Mutational analysis of an antibody Fv directed against a bacterial conjugal transfer protein

Target, a bacterial conjugal transfer protein: MFNDWFVLLKKLSKNNYSTKDIICPECGQKNIECIFVGNSTTHIGYLPIWCRSCNKGIQISRVEIPKKVNMIEFGDLEAIKNMIPSFEHIVPK

Starting antibody Fv: VH: EVQLVESGGGLIQPGGSLRLSCAASGLFFESLFQSWVRQAPGKGLEWVSVITLLETIKYADSVKGRFTISRDNSKNTLYLQMNSLRAEDTAVYYCARDTIDGRSWGQGTLVTVSS VL: DIQMTQSPSSLSASVGDRVTITCQASQDIGKFFNWYQQKPGKAPKLLIYDATTLQTGVPSRFSGSGSGTDFTFTISSLQPEDIATYYCQQGDSYEYTFGQGTRLEIK

In silico complex, binder last:
Amino acid sequence: MFNDWFVLLKKLSKNNYSTKDIICPECGQKNIECIFVGNSTTHIGYLPIWCRSCNKGIQISRVEIPKKVNMIEFGDLEAIKNMIPSFEHIVPK
Amino acid sequence: EVQLVESGGGLIQPGGSLRLSCAASGLFFESLFQSWVRQAPGKGLEWVSVITLLETIKYADSVKGRFTISRDNSKNTLYLQMNSLRAEDTAVYYCARDTIDGRSWGQGTLVTVSS
Amino acid sequence: DIQMTQSPSSLSASVGDRVTITCQASQDIGKFFNWYQQKPGKAPKLLIYDATTLQTGVPSRFSGSGSGTDFTFTISSLQPEDIATYYCQQGDSYEYTFGQGTRLEIK
């Protein structure tokens, strides 16, 4: 459910985007991953959030990147490919 | 659907103050970005200010020190306090919200600054 | 400051024509780029976000392309209801920057 993923995003934002103890709303496993991809100068980017177990997730197309979190630069295509899998995107109905 | 309604516009003399409000209804998601954008008569769109989910606040250079953005999340309302108004602040003021579900604009409220 | 240079400033075309509007950013903004339509007396309406993605409910004759610094907006077959001013907008920073607009009229 897309709304459940938004509630999960709110939890992440309040906990410095730590995925520890975050339960996947689709399968119930504690296997959530996320990583910011964006522009380290402007601190604007996107945020994929997915479950390693069921391979479902969401992508937030425009977000503010907090200054003290790890991120991938837009142009680093190898890092993007290696760190972010292809996952099924849950979308709003 | 998120619906945004601006209010508080009107006619004011230079040096005066106005407070604009933008009330949201039907909002299902918290806003990632909440912005004010203005359009002077016959002119293009000009960004004015933003407040973000992470509490970052930014202003256009033309309004810094005179305008203050704020919000009341319990009322789903965004505010723009406009002080020391000038003739060049005359515009229709729109609010806009970026949510995970999309972007919404209000219908605008007219501010006229004239002697 | 990211500058957006939109071309042309005005355009006159016939119903059925292909219409193209371009926008150039002063720096690489990736795909954080949108197109808006504004009809007289109305608020701006988002047509295309993330450079190429059509907003729900927007007719398929509208399209966008590009990434980085060069962006193109196309109406494949102009309709009478497409008379409006069109704006590009970058979103790669806290401050949004709009192009100056393209006023589109029917011949």
């Amino acid at each position: 459910m897309f709304n459940d993923w938004f509630v999960l995003l709110k939890k992440l934002s309040k906990n410095n985007y730590s995925t520890k103890d975050i339960i996947c709303p689709e399968c119930g496993q504690k296997n959530i991953e996320c990583i910011f991809v964006g522009n380290s100068t402007t601190h604007i980017g996107y945020l994929p959030i997915w479950c390693r177990s069921c391979n479902k997730g969401i992508q937030i197309s425009r977000v503010e990147i907090p200054k003290k979190v790890n991120m991938i630069e837009f142009g680093d295509l190898e890092a993007i490919k290696n760190m972010i899998p292809s996952f099924e995107h849950i979308v709003p109905k | 659907e998120v619906q945004l309604v601006e209010s508080g516009g009107g006619l004011i003399q230079p040096g005066g103050s106005l407070r604009l409000s933008c009330a949201a209804s039907g909002l299902f998601f918290e806003s990632l970005f909440q912005s004010w954008v203005r359009q002077a008569p016959g002119k293009g769109l000009e960004w004015v200010s933003v407040i973000t989910l992470l509490e970052t606040i930014k202003y256009a250079d033309s309004v810094k020190g005179r305008f203050t953005i704020s919000r009341d999340n319990s009322k789903n309302t965004l505010y723009l306090q406009m002080n020391s108004l000038r003739a060049e602040d005359t515009a229709v003021y729109y609010c806009a919200r970026d949510t995970i579900d999309g972007r919404s604009w209000g219908q605008g409220t007219l501010v006229t600054v004239s002697s | 400051d990211i500058q957006m240079t939109q071309s042309p400033s005005s355009l006159s075309a016939s119903v059925g024509d292909r219409v193209t509007i371009t926008c150039q950013a002063s720096q690489d903004i990736g795909k954080f780029f949108n197109w808006y339509q504004q009809k007289p007396g109305k608020a701006p309406k988002l047509l295309i976000y993330d450079a190429t993605t059509l907003q729900t409910g927007v007719p398929s004759r509208f399209s966008g392309s590009g990434s980085g610094t060069d962006f193109t907006f196309t109406i494949s077959s102009l309709q009478p209801e497409d008379i409006a001013t069109y704006y590009c907008q970058q979103g790669d920073s806290y401050e949004y920057t709009f192009g100056q607009g393209t006023r589109l009229e029917i011949k």

The site combined a helical face, including Phe2, Phe6 and Lys10, with strands and loops bearing Ile44, Ile60, Arg62, Glu64 and Phe74. In the starting complex, the heavy chain (HC) covered the helix, the light chain (LC) reached Phe74, and both converged on Arg62 and Glu64. Binder residues are prefixed HC or LC and numbered sequentially along each chain; unprefixed residues belong to the target. All structures and effects on binding were computed, not measured. Each design was made from, and compared with, the best one so far, termed the baseline.

The first design, HC p.Phe29Thr, replaced a CDR-H1 ring that rested against Phe2, Asn3 and Phe6. With this mutation, binding was predicted to be comparable, and the baseline was kept. Threonine retained only the Phe6 contact, suggesting that the other two contributed little here.

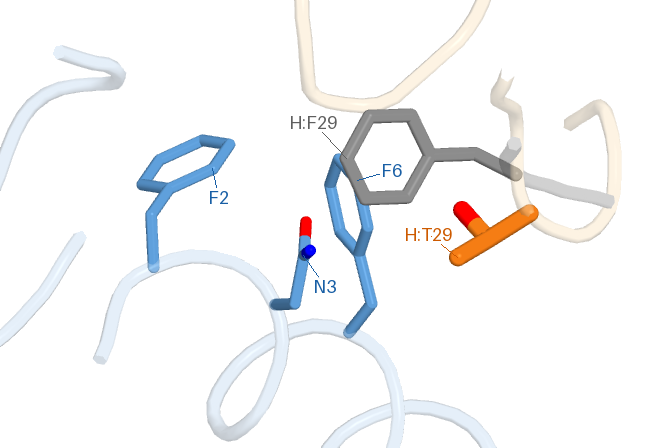
HC p.Phe29Thr beside Phe2, Asn3 and Phe6, with the old side chain gray, the new one orange and target residues blue. Here and below, any dashes link polar atoms that lie close in one sampled model; the text goes by what most predictions agree on, which may be fewer bonds.

HC p.Asp98Glu lengthened a CDR-H3 side chain that formed a salt bridge with Arg62. In this variant, the modelled interaction was strengthened, and it became the baseline. The bridge persisted, while LC Tyr96 lost its hydrogen bond and packing with Arg62. The extra methylene may have let the carboxylate meet the arginine in a better geometry.

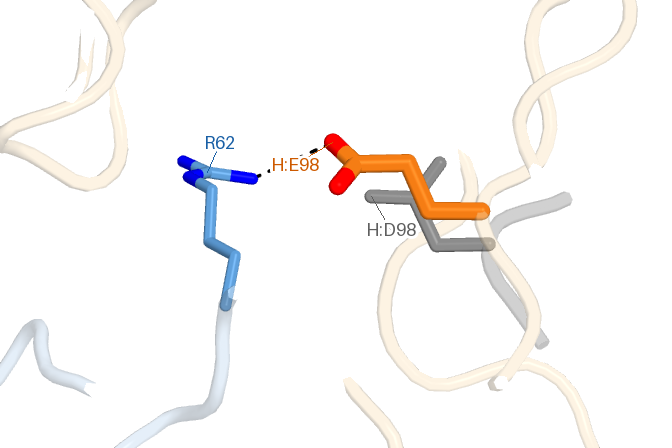
HC p.Asp98Glu beside target Arg62.

HC p.Thr52Arg + p.Thr56Lys + p.Arg103Asp was combined with LC p.Gly30Leu. Both threonines had hydrogen-bonded to Glu64, HC Arg103 lay near the like-charged Arg62, and LC Gly30 grazed Phe74. Modelling suggested that the binder lost much of its affinity, and the design was dropped. No reliable pose emerged. Although their charge complemented Glu64, the long basic side chains may not have fitted where the threonines sat.

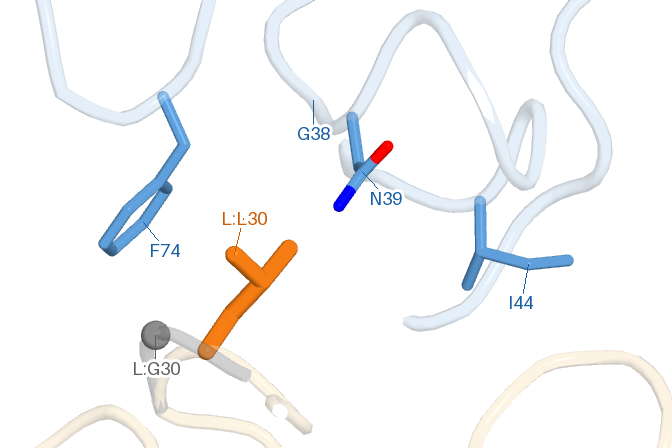
LC p.Gly30Leu among target Gly38, Asn39, Ile44 and Phe74.

LC p.Phe32Tyr added a hydroxyl to a CDR-L1 ring lying against Ile44, Gly45, Arg62 and Phe74. The target was expected to find this binder an essentially unchanged partner, so the baseline stood. Tyrosine kept those contacts and hydrogen-bonded to the backbone of Gly45 and Ser61. The new bonds perhaps only repaid the cost of stripping water from the hydroxyl.

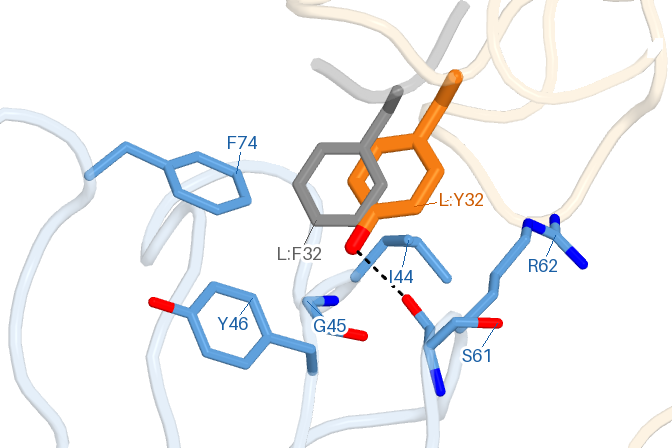
LC p.Phe32Tyr with target Ile44, Gly45, Ser61, Arg62 and Phe74.

In HC p.Phe33Tyr + LC p.Asp50Ser, the original CDR-H1 ring contacted Ile44, Arg62, Val63 and Glu64, while the CDR-L2 aspartate scarcely reached Ser61. Calculations indicated that the pair disfavored complex formation, and it was not retained. Tyrosine bonded to the backbone of Arg62 and Glu64 but stopped packing against Val63 and Glu64, and serine made no stable contact. Lost packing may have outweighed the polar gains, though either mutation could have been responsible.

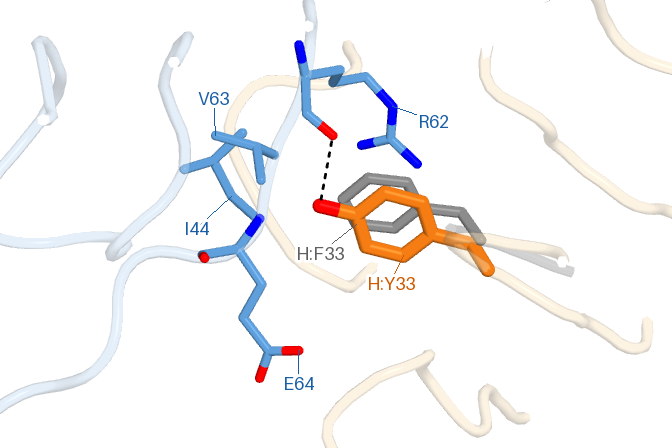
HC p.Phe33Tyr with target Ile44, Arg62, Val63 and Glu64.

The next design joined HC p.Phe29Asn + p.Leu32Pro + p.Thr56Arg to LC p.Tyr94His. In the baseline, HC Phe29 touched Phe2 and Phe6, HC Leu32 skimmed Ile60, Arg62 and Val63, and HC Thr56 and LC Tyr94 hydrogen-bonded to Glu64. Binding was predicted to be far poorer, and the baseline remained. The arginine formed a salt bridge with Glu64, the histidine preserved the tyrosine's contacts, and the proline met Val63. However, the asparagine left the helix and LC Phe32 lost Arg62. With gains elsewhere too, the contacts did not explain so large a decline.

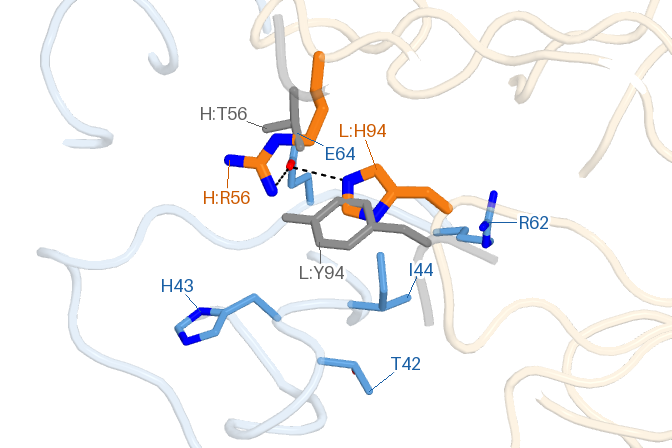
LC p.Tyr94His + HC p.Thr56Arg near target Ile44, Arg62 and Glu64.

HC p.Thr52Leu + p.Asp101Glu altered a CDR-H2 hydrogen-bond partner of Glu64 and a CDR-H3 residue in marginal contact with Pro92. In this variant, the computed interaction was greatly weakened, and neither mutation was kept. The complex could not be modelled with confidence. A leucine side chain cannot donate a hydrogen bond, so leaving Glu64 short of a partner was a plausible cause.

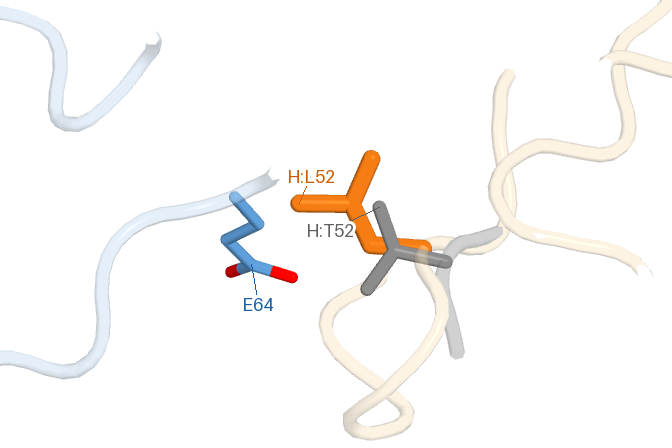
HC p.Thr52Leu beside target Glu64, superimposed on the earlier pose.

LC p.Gly30Tyr placed a ring in CDR-L1 where glycine had only brushed Phe74. Modelling suggested that the binder gained affinity, and this design became the baseline. The tyrosine lay against both Tyr46 and Phe74, probably burying aromatic surface that glycine, with no side chain, had left uncovered.

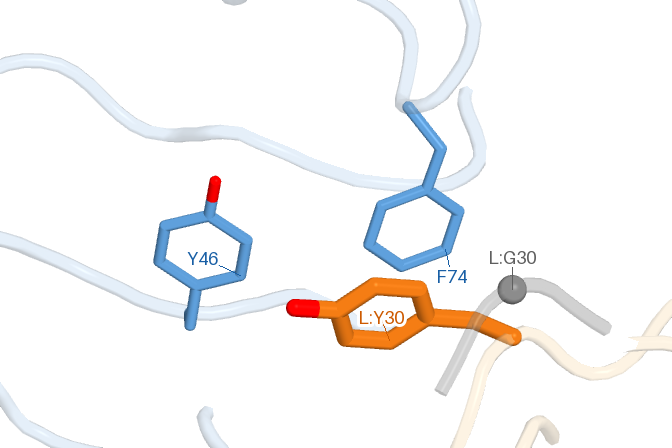
LC p.Gly30Tyr beside target Tyr46 and Phe74.

HC p.Thr56Tyr placed a ring in CDR-H2 where threonine had hydrogen-bonded to Glu64. The target was expected to find this binder a looser partner, and the mutation was discarded. Tyrosine made only glancing contact with Glu64, presumably because its hydroxyl sat too far from the backbone to reproduce the bond.

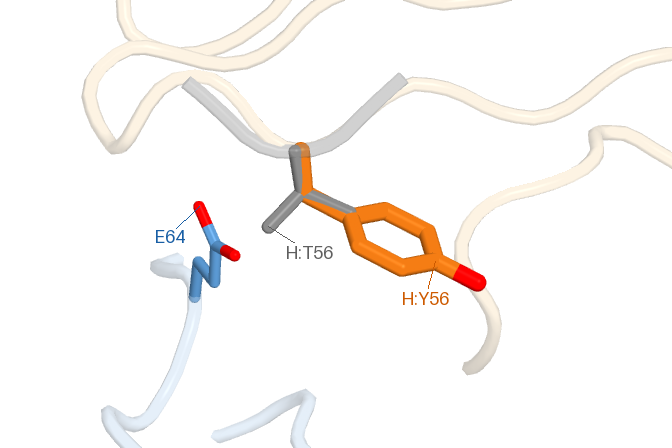
HC p.Thr56Tyr beside target Glu64.

HC p.Phe29Ser + p.Glu30Ile was tested with LC p.Tyr30Ser + p.Tyr94Pro. The HC pair had covered Phe2, Phe6 and Lys10, LC Tyr30 had covered Tyr46 and Phe74, and LC Tyr94 had bonded to Glu64. Calculations indicated that the set strongly disfavored complex formation, leaving the baseline in place. No dependable pose was obtained, but removing three aromatic rings probably weakened several parts of the interface at once.

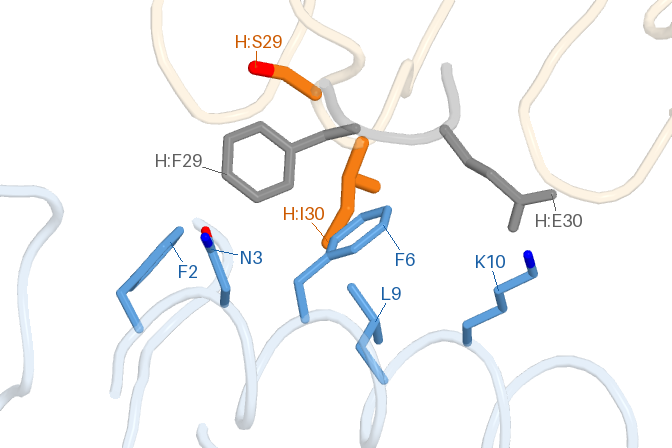
HC p.Phe29Ser + p.Glu30Ile near target Phe2, Phe6, Leu9 and Lys10, superimposed on the earlier pose.

HC p.Phe28Ala truncated a CDR-H1 residue that lightly touched Phe6. Binding was predicted to be comparable, and the baseline was unchanged. Alanine made no persistent contact, implying that the ring had been largely dispensable for binding.

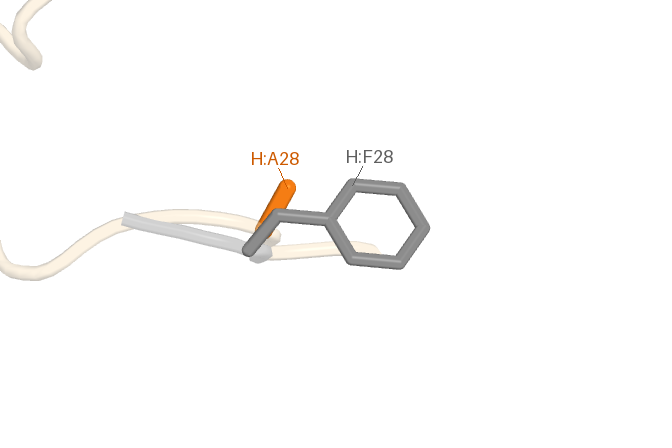
HC p.Phe28Ala, with no target residue near enough to be drawn.

Another design combined HC p.Thr56Phe + p.Asp101Ser with LC p.Tyr30Pro + p.Phe32Val. HC Thr56 had bonded to Glu64, HC Asp101 had grazed Pro92, and the LC rings together had covered Ile44, Gly45, Tyr46, Arg62 and Phe74. The modelled interaction was severely weakened, and the variant was set aside. Its pose was uncertain, although losing both CDR-L1 rings and a Glu64 partner offered a likely explanation.

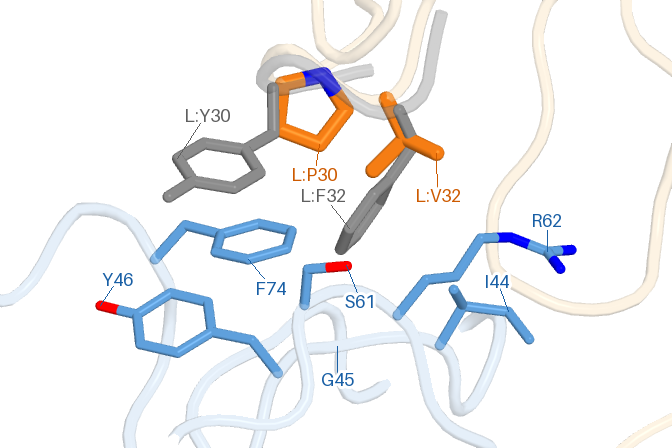
LC p.Tyr30Pro + p.Phe32Val near target Ile44, Tyr46, Arg62 and Phe74, superimposed on the earlier pose.

HC p.Leu53Val + LC p.Tyr30Leu changed a CDR-H2 residue at the fringe of Ser13 and Tyr17, along with the ring lying on Tyr46 and Phe74. Modelling suggested a large loss of affinity, so the baseline was retained. The valine made no stable contact, and the new leucine held Phe74 but not Tyr46. HC Glu30 also lost Lys10 and LC Phe32 lost Ile44, suggesting that the smaller side chains loosened the fit more widely.

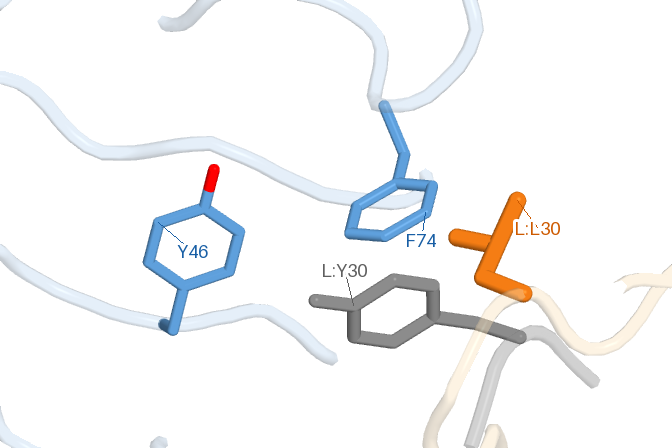
LC p.Tyr30Leu beside target Tyr46 and Phe74.

LC p.Gly91Trp + p.Tyr94Pro altered CDR-L3, where the glycine backbone bonded to Arg62 and the tyrosine both bonded to and lay against Glu64. The target was expected to find this binder a much looser partner, and the pair was dropped. Tryptophan kept the backbone bond and added packing against Arg62, whereas proline met Ile44 instead of Glu64. LC Asp92 also lost its hydrogen bond to Thr42. The missing Glu64 bond was a plausible cause, although the bulk of tryptophan could not be excluded.

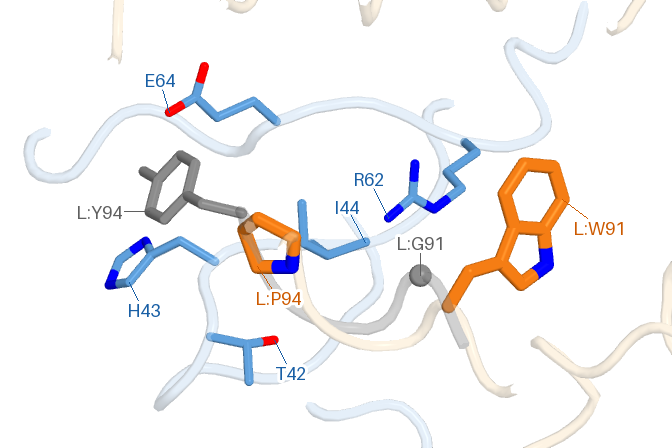
LC p.Gly91Trp + p.Tyr94Pro near target Thr42, Ile44, Arg62 and Glu64.

HC p.Glu30Ile + p.Ile100Pro + p.Gly102Ser was combined with LC p.Phe32Tyr. HC Glu30 had touched Phe6 and Lys10, HC Ile100 had touched Phe2, Phe6 and Ile60, and HC Gly102 had no regular partner; LC Phe32 had covered Ile44, Gly45, Arg62 and Phe74. Calculations indicated that the set favored complex formation, and it became the baseline. Isoleucine met Leu9 and Lys10, proline held Phe6 and Ile60, and serine remained unengaged. Tyrosine bonded to the backbone of Gly45, Tyr46 and Ser61. Meanwhile, HC Phe29 exchanged Phe2 for Asn3 and Val7, and HC Leu53 settled against Ser13. Repacking along the helix may have helped, but no single mutation could be credited, and the tyrosine alone had been neutral on an earlier baseline.

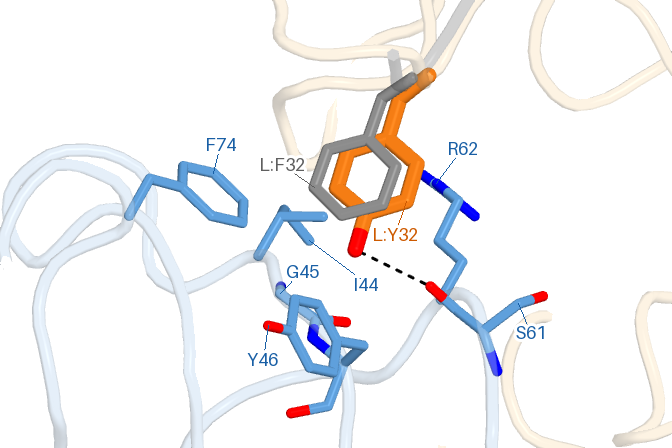
LC p.Phe32Tyr with target Ile44, Gly45, Tyr46, Ser61, Arg62 and Phe74.

LC p.Gly91Leu + p.Asp92Gly replaced the glycine whose backbone bonded to Arg62 and the aspartate that bonded to Thr42. With these mutations, binding was predicted to be better, and both were adopted. Leucine kept the backbone bond and lay against Arg62, while the new glycine reached Thr42 through its backbone. LC Tyr94 gained Ile44, although LC Ser93 lost its backbone bond to Arg62. Closer packing around the arginine, perhaps eased by the flexible glycine, may have accounted for the gain.

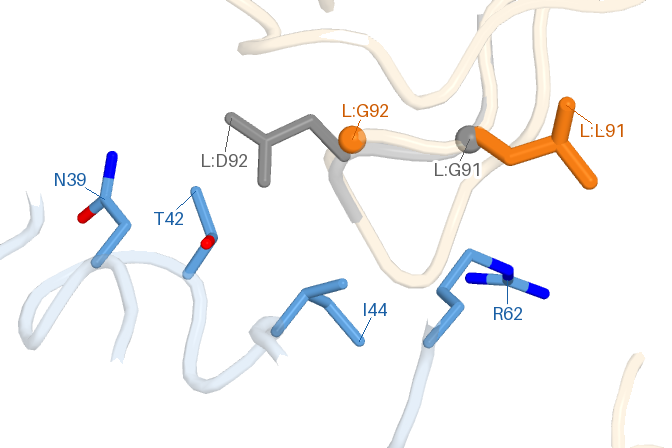
LC p.Gly91Leu + p.Asp92Gly near target Asn39, Thr42, Ile44 and Arg62.

This last design was the best overall, with a confidently modelled interface and far better predicted binding than the starting Fv. It carried HC p.Glu30Ile + p.Asp98Glu + p.Ile100Pro + p.Gly102Ser and LC p.Gly30Tyr + p.Phe32Tyr + p.Gly91Leu + p.Asp92Gly.

Final sequence: VH: EVQLVESGGGLIQPGGSLRLSCAASGLFFISLFQSWVRQAPGKGLEWVSVITLLETIKYADSVKGRFTISRDNSKNTLYLQMNSLRAEDTAVYYCARETPDSRSWGQGTLVTVSS VL: DIQMTQSPSSLSASVGDRVTITCQASQDIYKYFNWYQQKPGKAPKLLIYDATTLQTGVPSRFSGSGSGTDFTFTISSLQPEDIATYYCQQLGSYEYTFGQGTRLEIK

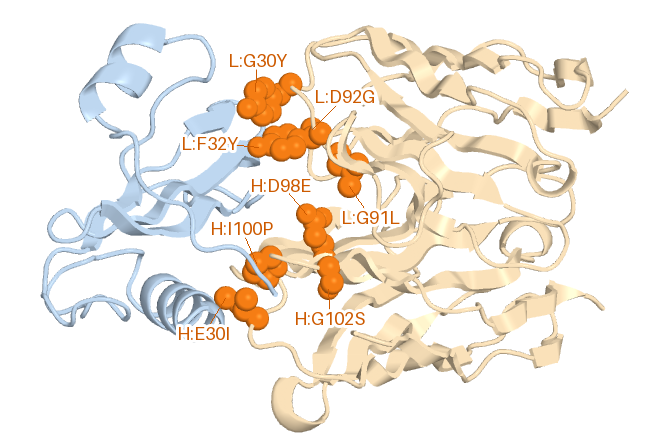
The whole final complex, with the target pale blue, the binder pale orange and side chains differing from the start as orange spheres.

Taken together, the predictions favored a binder that closely surrounded Arg62 and Glu64. Arg62 was best served by glutamate at HC 98, with packing from HC Phe33 and LC Tyr32, Leu91 and Tyr96. Glu64 was best served by neutral hydroxyl donors: threonines at HC 52 and 56 and tyrosine at LC 94. Tyr46 and Phe74 favored tyrosine at LC 30, supported by either phenylalanine or tyrosine at LC 32. The helix accommodated nonpolar residues at HC 29, 30 and 100, although the rings at HC 28 and 29 were individually replaceable. Only HC Glu98 and LC Tyr30 were isolated as predicted gains.

The predictions argued against large side chains in place of the CDR-H2 threonines, even positively charged ones, against removing the rings at LC 30, 32 or 94, and against trading the packing of HC Phe33 for hydrogen bonds. Apart from tyrosine at HC 56, these unfavorable mutations were tested only in combination, so their individual costs remained inferences.